# Interface changes in a minibinder against a Hymenobacter Hpt domain-containing protein

Target, an Hpt domain-containing protein from Hymenobacter (possibly a single domain of it): MSSSHPAEPACTNHTPLYNLSALGRLAHDAGFVREFKQLVLQEMPERLADLEAAVTAANWTRVVRESHSLKSTMGQLGLPEPAHLLRQMELAAASQPVRAQLRGWLRRLRLAVAPVLLAFQQELRADRFAPVIR

Starting minibinder, 77 residues: MEDLEVIKFIIDLLFFRAKRGRPISRSFLSSFIKYFAEVTGMSKEEVDRLEKKVENSFDSFESLKEVLKDLADFVDD

The predicted pose of the binder on its target:
């Protein structure tokens, strides 16, 4: 207990995986936040698959629409890198789309979102106060 | 402006879920309705009518979609 590590930094910058403060007062309702995380877990993989299908089909109008919508969702989750990637996808699809570049951004988007979804899943499993039947 | 954006986002999320026949918990919807009423300045009488309609919305997804349409119409004014 008396041994300390003077070489260790006094403070480590730790960026949270997500930030739900955009939900305002709803972020303080634990039950609401729990259900919100469940909704995101169920919907996000389908939304990302829809975006991927649009890129694969070279349906650039659809890529613009879906990137714009997902960008807003990422803002509500406090995810600046996903939001930035979606902005890049939106702008490129509206101007000079290159499918390989959009696929690259999509891969990075999936990598950035995956830890957030895993954290939601783990947090929801750790909450053991759920009725067995009702 | 931020509160209104949250409201519209949650309404859209619930519509999307209702269209797919996925359930929404009573506590989730109740918490959202309370927030909605606060942000939009609903009168107590309007809140009471809305809460009764919400309680009946758990009978069917059609009833739930009607409630969500009412909320969307309210914020479009």
């Amino acid at each position: 207990m008396s041994s300390s590590h003077p070489a260790e930094p006094a403070c480590t910058n730790h960026t949270p995986l997500y930030n739900l403060s955009a939900l305002g007062r709803l972020a303080h309702d634990a039950g609401f936040v729990r259900e919100f995380k469940q909704l995101v877990l169920q919907e996000m993989p389908e939304r990302l698959a829809d975006l991927e299908a649009a890129v694969t089909a070279a349906n650039w109008t659809r890529v613009v629409r879906e990137s714009h919508s997902l960008k807003s969702t990422m803002g509500q989750l406090g995810l600046p890198e996903p939001a930035h990637l979606l902005r890049q996808m939106e702008l490129a699809a509206a101007s000079q789309p290159v499918r390989a570049q959009l696929r690259g951004w999509l891969r990075r988007l999936r990598l950035a979102v995956a830890p957030v979804l895993l954290a939601f899943q783990q947090e929801l499993r750790a909450d053991r106060f759920a009725p067995v039947i009702r | 402006m931020e509160d209104l954006e949250v409201i519209k986002f949650i309404i859209d999320l619930l519509f999307f879920r209702a269209k797919r026949g996925r359930p929404i918990s009573r506590s989730f919807l109740s918490s959202f309705i309370k927030y909605f009423a606060e942000v939009t300045g609903m009168s107590k009488e309007e809140v009471d009518r809305l809460e009764k309609k919400v309680e009946n919305s758990f009978d069917s997804f059609e009833s739930l979609k009607e409630v969500l349409k009412d909320l969307a119409d309210f914020v479009d004014d």

The site was largely helical. Binder V6, F9, I10 and L13 in helix 1, with F28 in helix 2, covered a hydrophobic patch formed by target L23, F32, F36 and L39. At one edge, binder F16, R17, R20 and R22 faced the acidic target pair E43 and E46. At another, binder Y35 and E38 met target R25.

All structures and binding outcomes described here were computed, not measured. Each variant was built on and compared with the baseline, the best design up to that point.

## E38K

E38K left the modelled interaction about as strong as before and was not kept. A salt bridge from binder helix 2 to target R25 gave way to neighbouring positive charges. Tolerance of this reversal suggested that the bridge contributed little.

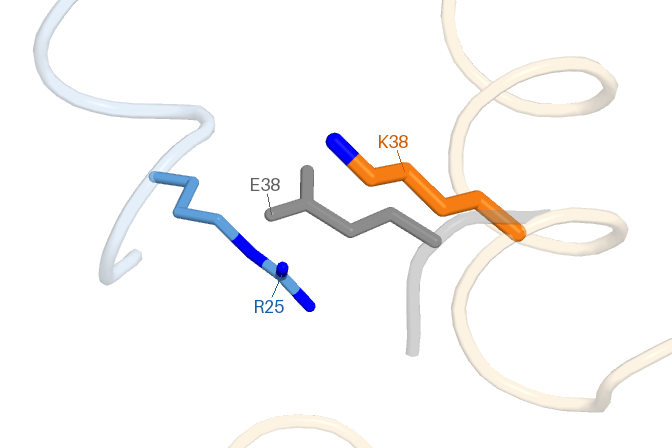
Binder E38K beside target R25, with the old side chain in gray, the new one in orange and the target in blue. Only one of the repeated predictions is pictured each time, with dashes for its possible hydrogen bonds; the discussion ignores those that don't recur across predictions.

## F28M and A37G

Together, F28M and A37G strengthened the modelled interaction, and both helix 2 changes entered the baseline. Methionine lay against target F32, E35, F36 and L39, just as phenylalanine had, while binder position 37 made no lasting contact in either form. A flexible side chain may have fitted the patch better than a rigid ring, although this variant did not separate the two changes.

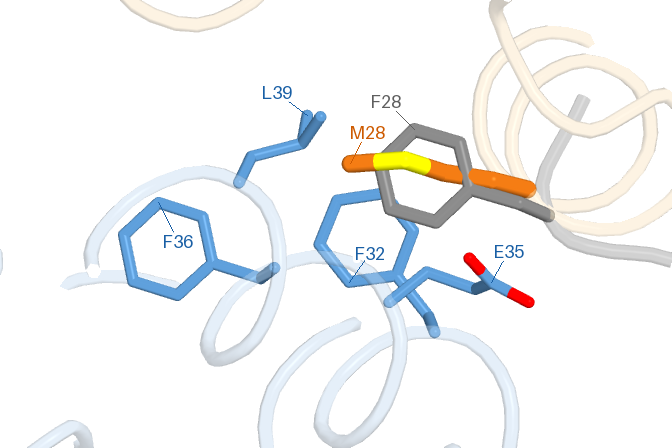
Binder F28M with target F32, E35, F36 and L39.

## D3E and E38L

With D3E and E38L, the modelled interaction was essentially unchanged, and the baseline stood. Binder position 3, in helix 1, lost a glancing contact with target R25, and L38 only grazed that arginine. Binder S25 also stopped resting against target E35. The salt bridge to target R25 again appeared dispensable.

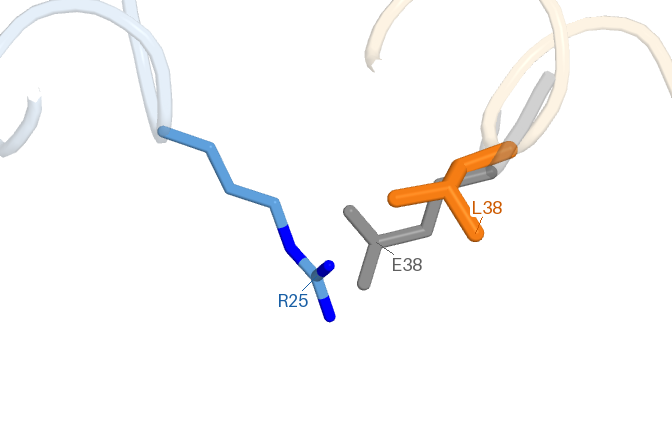
Binder E38L beside target R25.

## L13Y and F32M

Binder changes L13Y and F32M made the modelled interaction much weaker and were discarded. In helix 1, L13 had nestled against target F36 and L39, whereas tyrosine left F36 and reached target E43 and R47. Binder F9 also lost contact with target L23. Binder position 32, in helix 2, remained marginal, so an oversized residue at 13 was the likelier, though unisolated, cause.

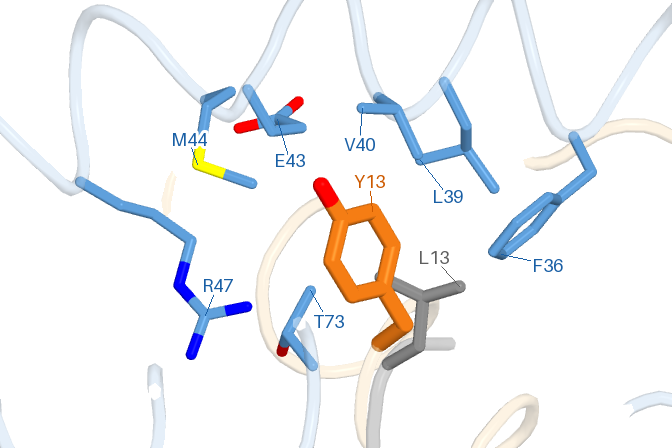
Binder L13Y among target F36, L39, V40, E43, M44, R47 and T73.

## I10L and Y35F

Combining I10L with Y35F made no appreciable difference to the modelled interaction, and neither was retained. Leucine preserved the helix 1 contact with target F32. In helix 2, phenylalanine stayed against target L26 but no longer met target R25. Both changes conserved size and hydrophobic surface, which probably explained their tolerance.

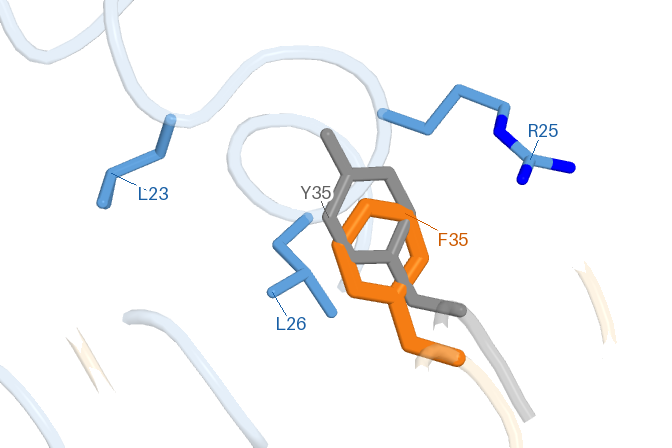
Binder Y35F with target L23, R25 and L26.

## R17N

The modelled interaction became stronger with R17N, which joined the baseline. Asparagine kept the helix 1 contact with target L39 but gave up a hydrogen bond to target Q42 and a salt bridge to target E43. Binder R22 likewise lost its bridge to E43 and settled against Q42, while binder L13 gained target V40 and E43. The shorter residue may have allowed closer packing that outweighed the lost charge pairs.

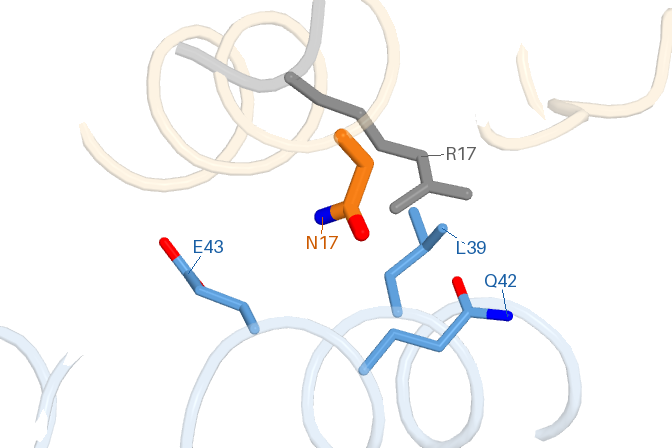
Binder R17N with target L39, Q42 and E43.

## M28F

The reversion M28F weakened the modelled interaction, so methionine stayed. The ring touched the same target residues, F32, E35, F36 and L39, but binder I24 lost contact with target L39. Made alone, this change showed that methionine was favored in this background, perhaps for its adaptable shape.

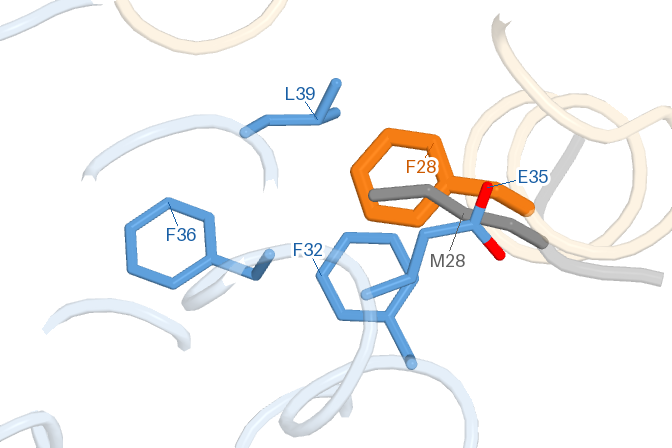
Binder M28F against target F32, E35, F36 and L39.

## V6A and M28F

Pairing V6A with M28F also gave a weaker modelled interaction, and the baseline was retained. Alanine still reached target L23, and position 28 kept its partners. Elsewhere, binder I24 left target L39, and hydrogen bonds from the binder S25 backbone to target E35 and from binder S31 to target D29 disappeared. A new salt bridge between binder R20 and target D50 evidently did not compensate.

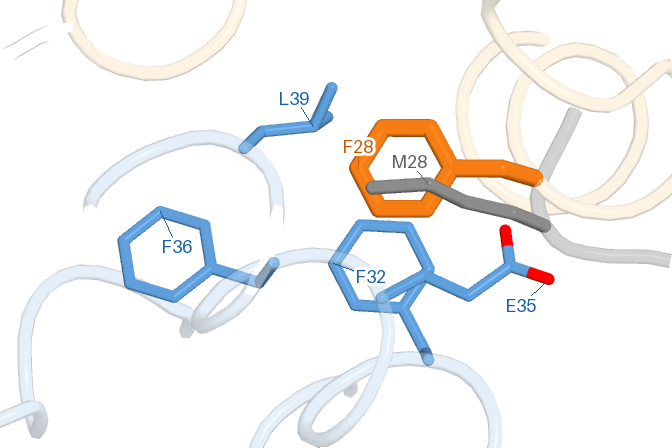
Binder M28F, made alongside V6A, with target F32, E35, F36 and L39.

## I10L and M28F

When I10L accompanied M28F, the modelled interaction held roughly steady, and the pair was not adopted. Binder I24 again lost target L39, but L10 reached target F36 as well as F32, and binder S31 also met target F32. This added packing may have offset the cost of phenylalanine at binder position 28.

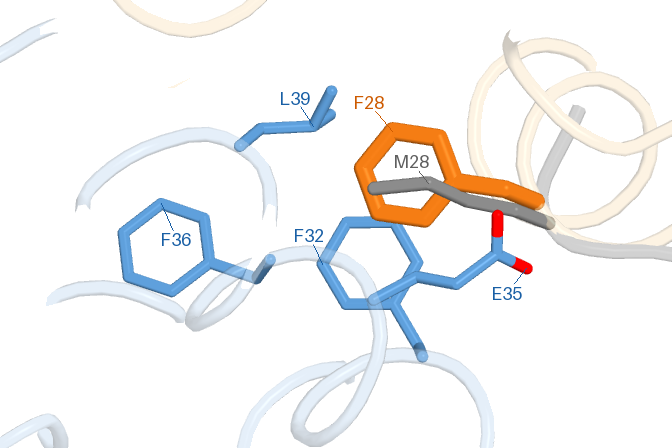
Binder M28F, made alongside I10L, with target F32, E35, F36 and L39.

## F16H and R22D

F16H with R22D greatly weakened the modelled interaction and was rejected. Binder F16 had spanned target E43, E46 and R47, whereas histidine touched only R47. In the binder loop, aspartate removed the salt bridge to target E46 and placed a negative charge near target E43. Binder L13 also lost target V40. Reduced packing and charge repulsion could both have contributed.

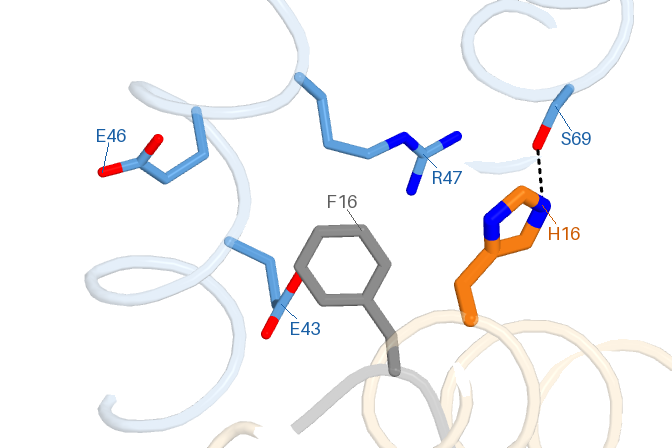
Binder F16H with target E43, E46, R47 and S69.

## L13H and Y35L

A weaker modelled interaction followed L13H and Y35L, and neither was carried forward. Histidine hydrogen-bonded to target E43 and touched target F36 and T73, but lost target L39 and V40. Leucine at binder position 35 retained target L26 without R25. As with tyrosine, a polar ring at binder position 13 seemed ill suited to the hydrophobic patch, although neither was tested alone.

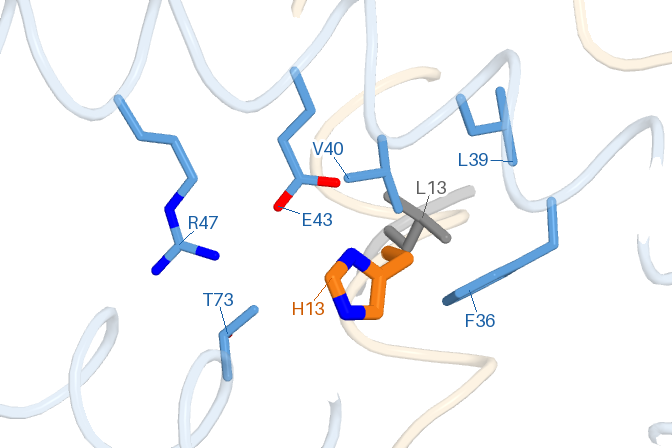
Binder L13H among target F36, L39, V40, E43, R47 and T73.

## I10S

I10S alone left the modelled interaction far weaker and was dropped. Isoleucine had rested on target F32, but the serine variant could not be placed reliably on the target, so its contacts were unknown. A small polar residue presumably failed to cover this aromatic surface.

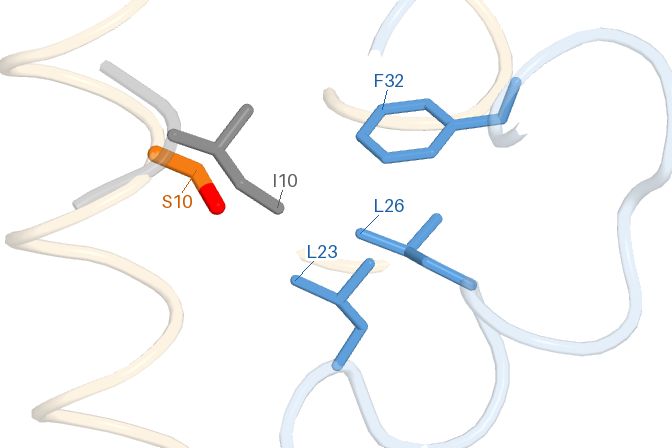
Binder I10S with target L23, L26 and F32.

## I10V

With I10V the modelled interaction weakened, and isoleucine remained. Valine still touched target F32, while binder I24 lost target L39. Alongside the tolerance of leucine and the larger penalty for serine, this suggested that binder position 10 needed both hydrophobicity and sufficient bulk.

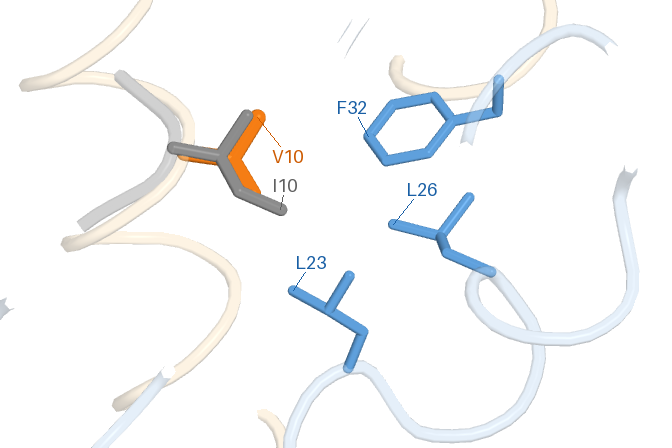
Binder I10V with target L23, L26 and F32.

## V6A and Y35F

The variant carrying V6A and Y35F had a weaker modelled interaction and was set aside. Valine had sat against target L23, whereas alanine only brushed target A22 and L23. Phenylalanine kept target R25 and L26. Binder I24 lost target L39, and the binder S25 backbone lost its hydrogen bond to target E35. Since Y35F had been tolerated in another pair, reduced bulk at binder position 6 was a plausible cause.

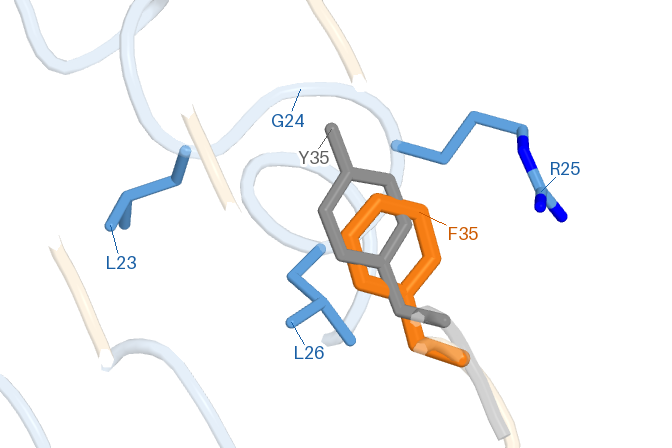
Binder Y35F with target L23, G24, R25 and L26.

## A18V and R22I

A18V and R22I produced a stronger modelled interaction and became part of the baseline. Binder position 18, in helix 1, had no persistent target contact before or after. In the loop, isoleucine stayed against target Q42 and gave up the salt bridge to target E46. These contacts did not explain the gain, and neither change could be credited alone.

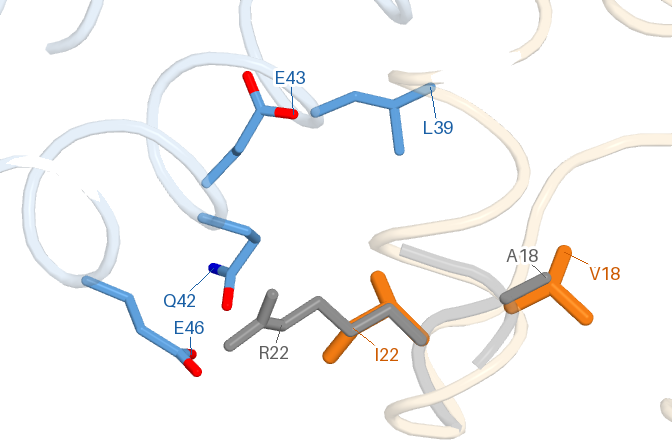
Binder R22I and A18V with target L39, Q42, E43 and E46.

## N17L and Y35I

The modelled interaction was much weaker after N17L and Y35I, which were not kept. Leucine extended from target L39 to Q42 and E43, while isoleucine left target R25 and L26 for target F32. The binder shifted as a whole, and its L13 lost target F36 and V40. Disturbed central packing probably outweighed the new contacts.

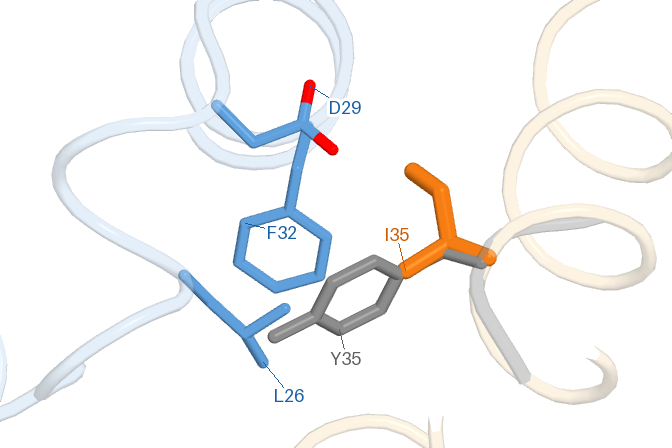
Binder Y35I with target L26, D29 and F32, the old binder superimposed on the new pose.

## F16L and R20Q

F16L with R20Q sharply weakened the modelled interaction, leaving the baseline in place. Leucine kept target E43 but lost target E46 and R47, and glutamine replaced the salt bridge to E46 with a hydrogen bond. This end of binder helix 1 appeared to depend on the broad ring, the positive charge or both.

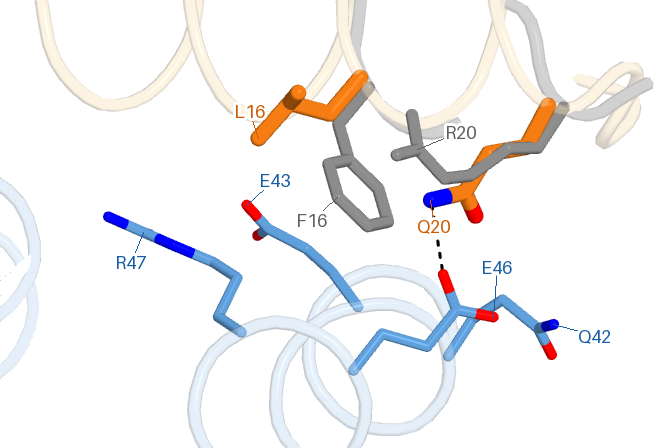
Binder F16L and R20Q with target Q42, E43, E46 and R47.

## The design with R17N, A18V, R22I, F28M and A37G

The best design carried these five changes. Its modelled interaction was far stronger than that of the starting binder, and its interface was predicted with confidence.

Final sequence: MEDLEVIKFIIDLLFFNVKRGIPISRSMLSSFIKYFGEVTGMSKEEVDRLEKKVENSFDSFESLKEVLKDLADFVDD

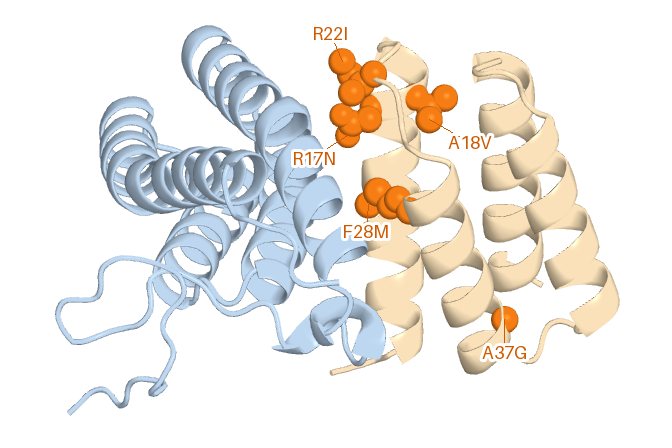
The final complex, with the target in pale blue, the binder in pale orange and side chains that differ from the start as orange spheres.

## What the predictions favored

The predictions favored closely fitting hydrophobic residues at the centre: binder V6 on target L23, isoleucine or leucine at binder position 10 on target F32, binder L13 on target F36, L39 and V40, and binder M28 across target F32, F36 and L39. Binder F9 and the hydrogen-bonding S25 and S31 also lined the interface but were never varied.

At the acidic edge, the favored binder combined F16 and positively charged R20 with a short, neutral N17 and a nonpolar I22. Near target R25 and L26, it kept an aromatic residue at position 35, while the charge at its position 38 mattered little. Several of these preferences rested on paired changes.

The predictions argued against smaller binder residues at 6 and 10, polar rings at 13, aliphatic replacements at 35, and loss of F16 together with a neighbouring arginine. They also gave no reason to preserve every salt bridge, since those from binder positions 17, 22 and 38 could each be lost without weakening the modelled interaction.